# Interface mutations in a minibinder against a YdhG-like protein

The target was a YdhG-like domain-containing protein from Gammaproteobacteria. Its binding site consisted of a surface of β-strands and the loops around it, and the binder was a helical miniprotein of 92 residues.

Target sequence: MTSKKFNSVEDYLSSLDSKQGNTLRDVIDVILKNFPDLDCKLSWNVPQICRGSDYVFGVSALKNHLALAPWSAKVVEDFKARLESEGYIVKKNLFQIPNDWKIDEKLLTDLVTARIAELD

Starting binder sequence: SLAKTIKSFFKEELKDYNAEDLIDKLEEAVKVMAKSGDSEKVKEILSKLSDEHKTLLTENLSVFFMMQGPGMKDPEDIKVAENVFDAALEVN

Predicted structure:
Amino acid sequence: MTSKKFNSVEDYLSSLDSKQGNTLRDVIDVILKNFPDLDCKLSWNVPQICRGSDYVFGVSALKNHLALAPWSAKVVEDFKARLESEGYIVKKNLFQIPNDWKIDEKLLTDLVTARIAELD
Amino acid sequence: SLAKTIKSFFKEELKDYNAEDLIDKLEEAVKVMAKSGDSEKVKEILSKLSDEHKTLLTENLSVFFMMQGPGMKDPEDIKVAENVFDAALEVN
Repeated sequence: MTSKKFNSVEDYLSSLDSKQGNTLRDVIDVILKNFPDLDCKLSWNVPQICRGSDYVFGVSALKNHLALAPWSAKVVEDFKARLESEGYIVKKNLFQIPNDWKIDEKLLTDLVTARIAELD
Repeated sequence: SLAKTIKSFFKEELKDYNAEDLIDKLEEAVKVMAKSGDSEKVKEILSKLSDEHKTLLTENLSVFFMMQGPGMKDPEDIKVAENVFDAALEVN
């Protein structure tokens, strides 16, 4: 139930349909592998990858898709043409991926790199 | 203001629901939290929602955070919103 207060990122991921949970777990794992100074915690009852108190990259599961937010309208705008050319639905602050998304490690790395550059 | 931003978001997201009570109580809760930080009063306000509206509230607050949070430039607005969300989870 999305209204349940989760106790951990893994508690949240385990509550999801298995495709959604596995996909979001893979997204988080790829980012933390490539940026080992970041941490993932729950904020707003959904996973948020942070550098200390700074939000870097958020994920959430919705009924029919997953949402990925690089925590910057500017980063999303800068990547919009690339994302749309690859078929993603792009919103002002996030883009959507399918529940069984094949992880695009280069895209994730590029997005997080751009967000970290704003913080530095 | 944060109260206006949250209200506008929820009006659009819940336009197909009968959600006026939810939206009114959410707006009041945000204003109370922003003015005084009184989490107990915020919980009191939100506890009066039906169980269905409490669920709808917490689900759509998570969506609000993901869609609108990066555009919130005032860190105090982010903190107020987080505190309202925590209160909503506690009463649900």

In the starting model, binder helix 4 lay against the strands and reached the target loops bearing W44, W71 and N93. Helix 5 met target W44, N45 and the N-terminal segment. All structures and binding outcomes described here are predictions, with no experimental measurements behind them. Each step mutated the baseline, meaning the best design up to that point, and was compared with it. Mutations always refer to the binder.

## Step 1: M66W and N92H

M66W with N92H ranked lower and was not retained. M66, in helix 4, had rested on target strand residues V46, G58, V59 and S60, while the C-terminal N92 hydrogen-bonded to target S3. The mutant could not be placed reliably on the target. Tryptophan may have been too bulky for the strand surface, although its effect was not isolated.

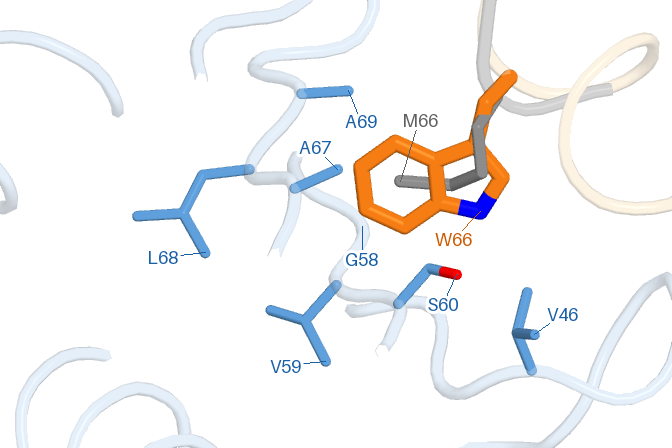
M66W beside target V46, G58, V59 and S60, with the old side chain in gray, the new one in orange and target residues in blue. Each close-up shows one of several predicted models, with close polar atoms joined by dashes; a bond that most other predictions lack is treated as absent in the text.

## Step 2: S62W and F65Y

The helix 4 pair S62W and F65Y was computed to be strongly unfavorable and was discarded. S62 had hydrogen-bonded to the backbone of target W44, and F65 had contacted target W44, Q48, Y55 and W71. No dependable complex emerged. Replacing a small hydroxyl-bearing side chain with an indole could have obstructed close approach, but the added tyrosine hydroxyl may also have contributed.

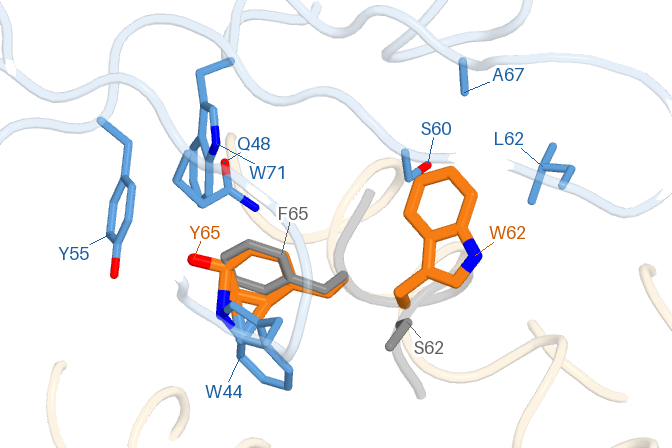
S62W and F65Y near target W44, Q48, Y55 and W71.

## Step 3: M67E and G71P

M67E with G71P was expected to enhance affinity greatly, and this design became the baseline. M67, in helix 4, had leaned on target L94 and made a main-chain hydrogen bond to target N93. Glutamate preserved both interactions and added hydrogen bonds to the backbone of target K92, N93 and L94. A carboxylate is well suited to a loop that presents successive backbone NH groups.

Position 71, in the following binder loop, only grazed target N93 before and after, although proline may have stiffened that loop. Elsewhere, binder E13 gained a salt bridge to target K91, and binder S62 and V63 gained contacts with target V46 and L62, respectively. The new hydrogen bonds offered a plausible explanation, but neither mutation was tested alone.

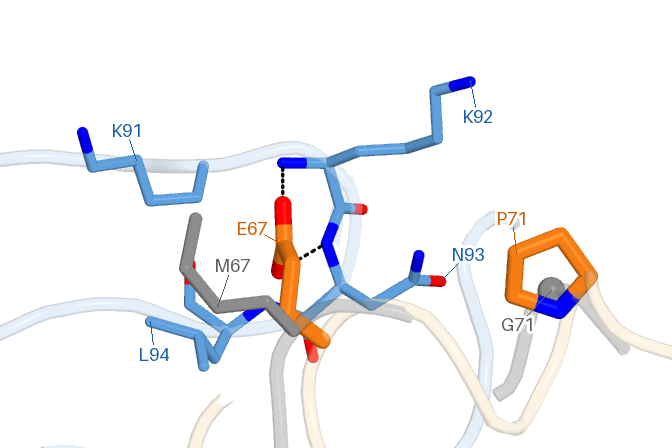
M67E and G71P beside target K91, K92, N93 and L94.

## Step 4: S62F

S62F ranked far lower, leaving the baseline unchanged. Serine had bonded to the backbone of target W44 while fitting against target V46, whereas the mutant had no convincing binding geometry. Phenylalanine removes the hydroxyl and adds considerable volume. Together with step 2, this suggested that the position needed a small, probably polar, side chain.

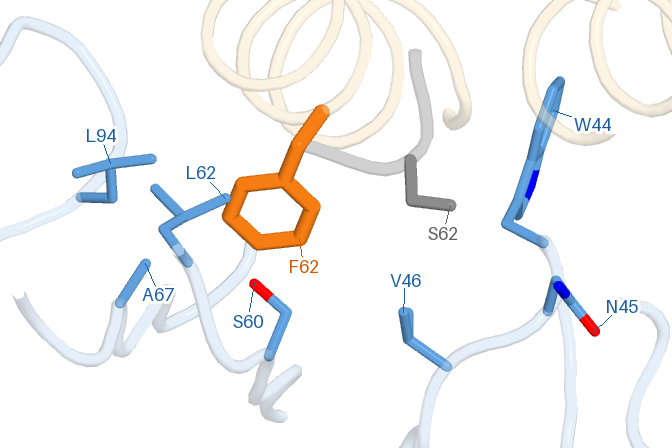
S62F among target W44, V46, S60 and L62.

## Step 5: E67D and E82D

E67D with E82D left predicted affinity essentially unchanged, and both glutamates were kept. D67 still hydrogen-bonded to the backbone of target K92 and N93, though no longer to that of L94. In helix 5, D82 reproduced the hydrogen bond from E82 to target W44. Both positions apparently tolerated a shorter carboxylate side chain.

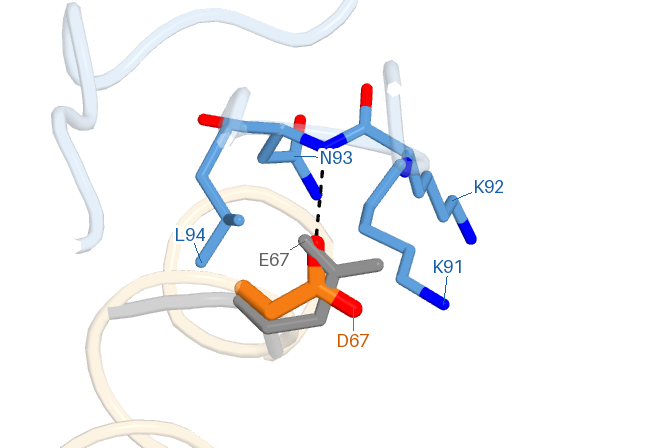
E67D next to the target loop from K91 to L94.

## Step 6: N60Y

N60Y was computed to be favorable and was carried forward. The helix 4 asparagine had scarcely reached target L62, but tyrosine settled against this strand residue. The aromatic ring probably covered nonpolar leucine surface that the short amide had left exposed.

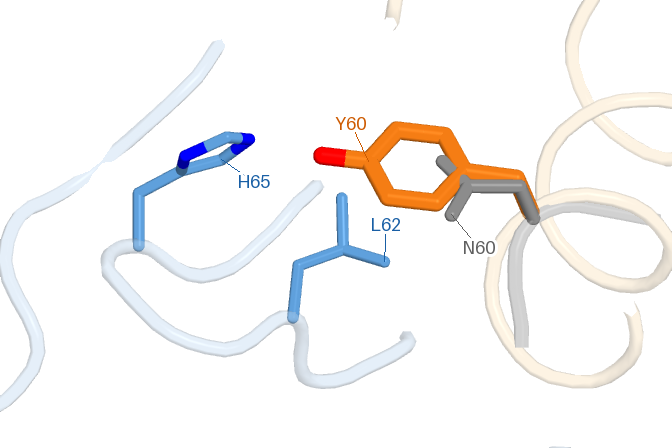
N60Y with target L62 and H65.

## Step 7: F85L

F85L ranked about level with the baseline and was not adopted. In helix 5, phenylalanine had contacted target W44 and N45. Leucine retained only W44, while binder L89 picked up N45, a redistribution that may have compensated for the smaller side chain.

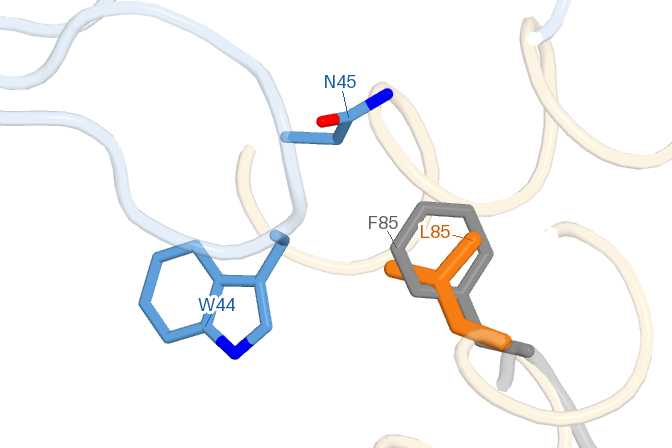
F85L beside target W44 and N45.

## Step 8: E67Q, L89E and N92M

Together, E67Q, L89E and N92M were expected to reduce affinity sharply, and none was kept. Q67 lacked the side-chain hydrogen bonds to the backbone of target K92 and N93, consistent with a neutral amide being a poorer acceptor than a carboxylate. In helix 5, L89 had lain against target K5, which E89 only brushed. M92 gained contact with target S3, but binder E82 lost its bond to target W44. The penalty could not be assigned to any one mutation.

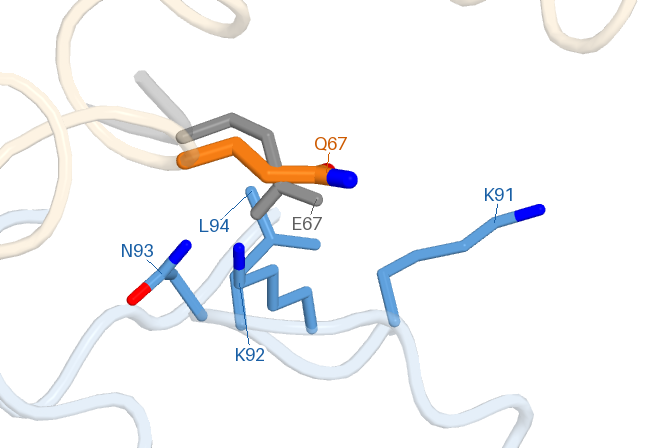
E67Q alongside target K91, K92, N93 and L94.

## Step 9: F65L, M66V and P70Y

The combination of F65L, M66V and P70Y ranked far lower and was set aside. L65 still contacted target W44, and loop residue Y70 still contacted target W71. V66, however, met target W44 and W71 in place of G58, V59, S60 and A69, and binder E67 lost its bonds to the backbone of target K92 and N93. These changes suggested that helix 4 had shifted, without identifying which mutation was responsible.

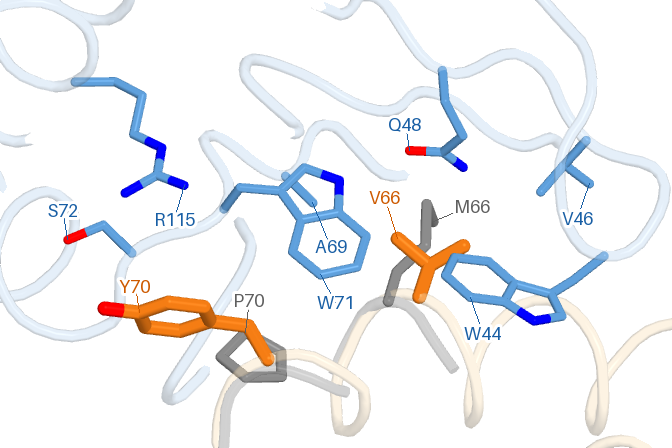
M66V and P70Y near target W44, V46, A69 and W71.

## Step 10: Q68E, F85L and N92Q

A design carrying Q68E, F85L and N92Q ranked higher and replaced the baseline. Q68, in helix 4, had lacked a consistent partner, whereas E68 lightly touched target K92, perhaps adding electrostatic attraction. L85 again kept target W44 and ceded N45 to binder L89. Position 92 exchanged a marginal contact with target T2 for one with S3. Binder E67 and P70 also gained packing against target K92 and N93, respectively. Because F85L alone had been neutral, the gain probably involved one or both of the other mutations.

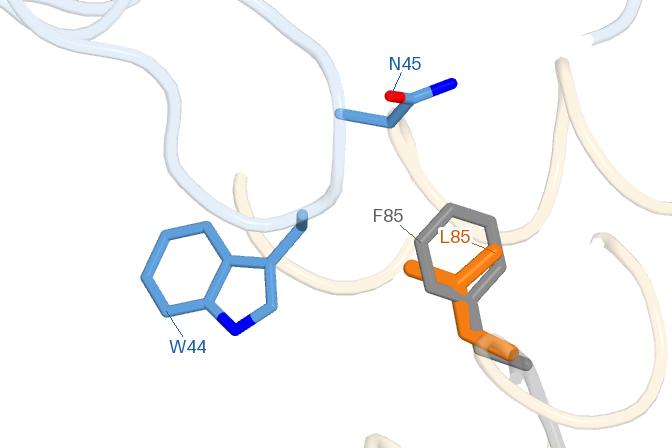
F85L shown with target W44 and N45.

## Step 11: M66V

On its own, M66V was computed to be highly unfavorable, so methionine remained. M66 had extended across target G58, V59, S60 and A69, where valine made glancing contacts at most. Binder S62 lost contact with target V46, and E67 lost its packing against target K92 and its side-chain bond to the N93 backbone. Glycine and alanine leave room on a strand surface, which flexible methionine probably filled better than short, β-branched valine. Step 1 hinted that bulk alone was no substitute.

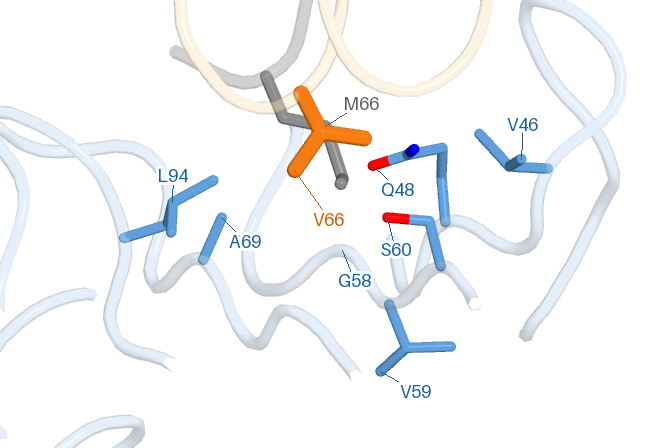
M66V over target G58, V59, S60 and A69.

## Step 12: E67F

A large reduction in affinity was expected from E67F, which was not retained. Phenylalanine lay against target K91, K92 and L94 and preserved the main-chain bond to N93, but it could not reproduce the carboxylate's hydrogen bonds to the loop backbone. Binder P70 also lost contact with target N93. As with the original methionine, nonpolar contact seemed a poor replacement for those bonds.

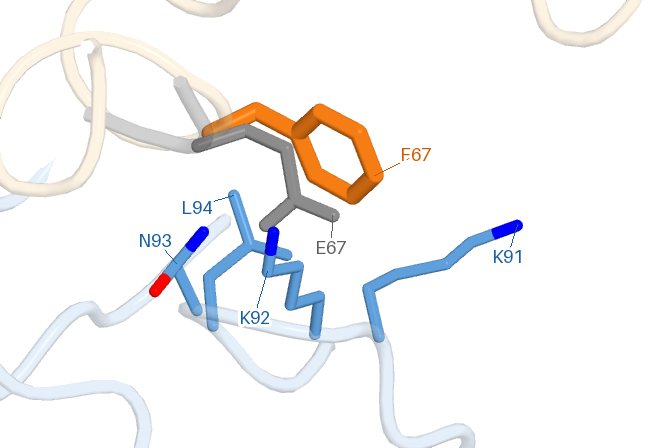
E67F beside target residues K91 to L94.

## Step 13: T55N and L89E

T55N with L89E ranked far lower and was dropped. T55, in helix 4, had only skimmed target S3, while L89 had contacted target K5 and N45. The modelled complex was too uncertain for new contacts to be read. The result echoed step 8, which also included L89E, but a contribution from T55N could not be excluded.

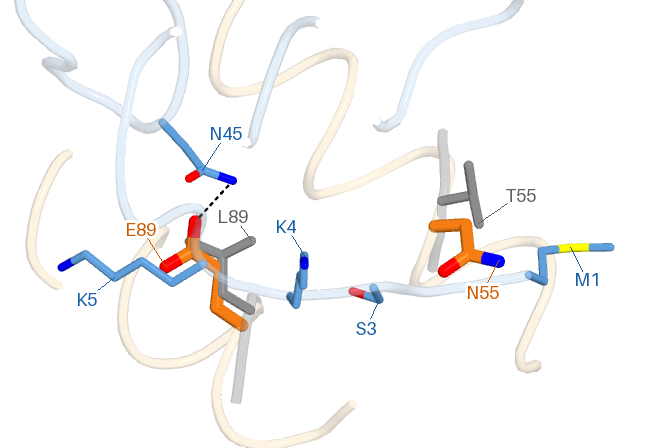
T55N and L89E near target S3, K5 and N45.

## Step 14: F65I and E82Q

F65I with E82Q was computed to be strongly unfavorable, and the baseline stood. Both positions still contacted target W44, and Q82 retained the hydrogen bond to it, so the contacts did not explain the result. Loss of the aromatic ring or of the negative charge may have mattered.

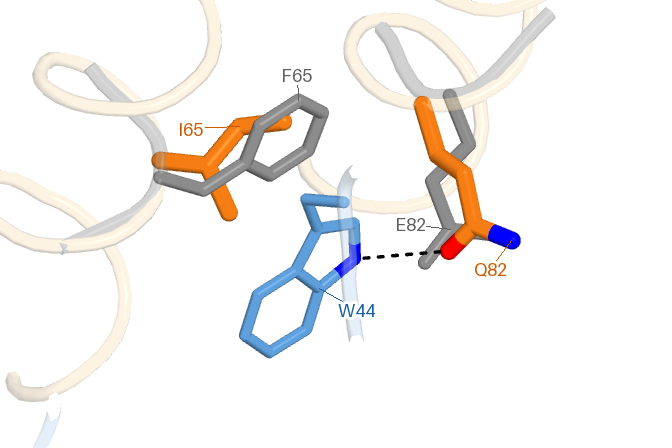
F65I and E82Q around target W44.

## Step 15: Y17K, E59K and E67D

Combining Y17K, E59K and E67D was expected to reduce affinity greatly, and the set was discarded. Loop residue Y17 had lightly touched target K63, and E59, in helix 4, had grazed target M1, L62 and K63. The mutant had no reliable placement. Since E67D had been tolerated in step 5, repulsion between the new lysines and target K63 was a plausible, untested cause.

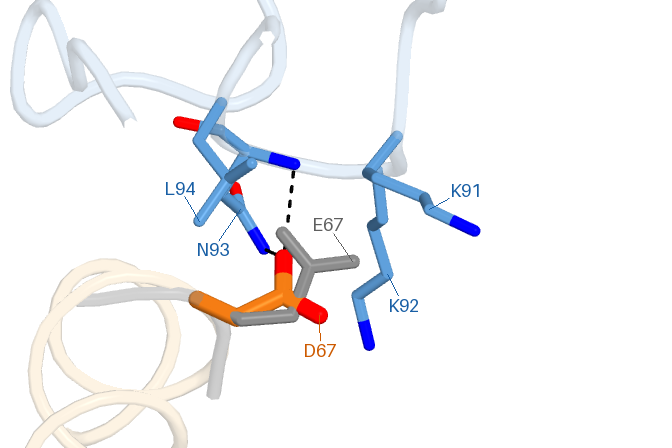
E67D with target K91, K92, N93 and L94.

## Step 16: E59Q, D74N and L89E

The variant with E59Q, D74N and L89E ranked far lower and was not adopted. Position 59 remained peripheral, and loop position 74 had no persistent target contact in either form. E89 gained a hydrogen bond to target N45 but lost leucine's contact with target K5. Leucine may have suited the aliphatic part of that lysine better, although L89E was never isolated.

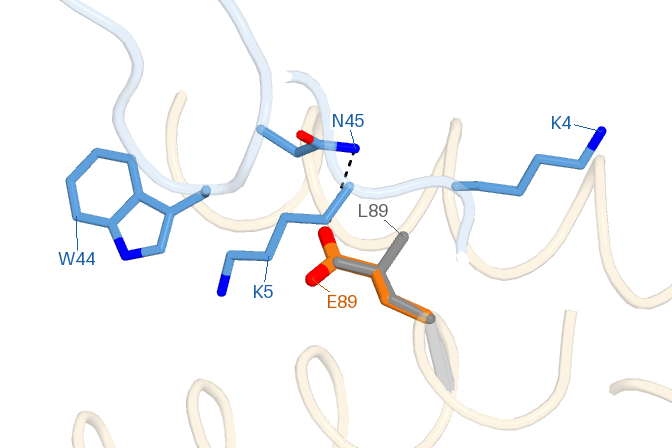
L89E among target K4, K5, W44 and N45.

## The final design and the preferences of the target

The best design was that of step 10, which ranked far higher than the start and had a confidently predicted interface. It carried N60Y, M67E, Q68E, G71P, F85L and N92Q.

Final binder sequence: SLAKTIKSFFKEELKDYNAEDLIDKLEEAVKVMAKSGDSEKVKEILSKLSDEHKTLLTEYLSVFFMEEGPPMKDPEDIKVAENVLDAALEVQ

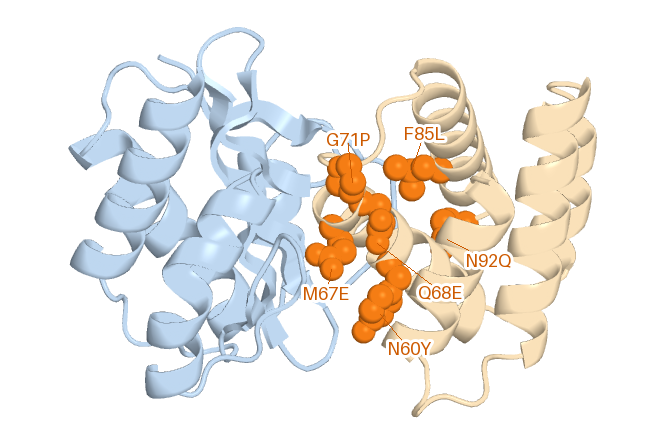
The final complex, with the target in pale blue, the binder in pale orange and side chains that differ from the start as orange spheres.

The predictions favored an interface built on binder helix 4. They preferred a carboxylate at position 67 for the backbone of target K92 and N93, a long, flexible methionine at 66 for the strand surface, a small serine at 62 for the backbone of target W44, and tyrosine at 60 against target L62. Binder F65, E82 and L85 surrounded target W44, with aspartate tolerated at 82 and phenylalanine at 85, while L89 covered target K5 and N45. Binder E68, P71 and Q92 belonged to favorable combinations, but their individual value remained unresolved.

The clearest changes to avoid were a bulky aromatic residue at 62, valine at 66 and phenylalanine at 67, each computed to be strongly unfavorable alone. With less certainty, because they occurred only in combinations, the predictions also disfavored glutamine at 67 or 82, tryptophan at 66, glutamate at 89, replacement of F65, and added lysines near target K63.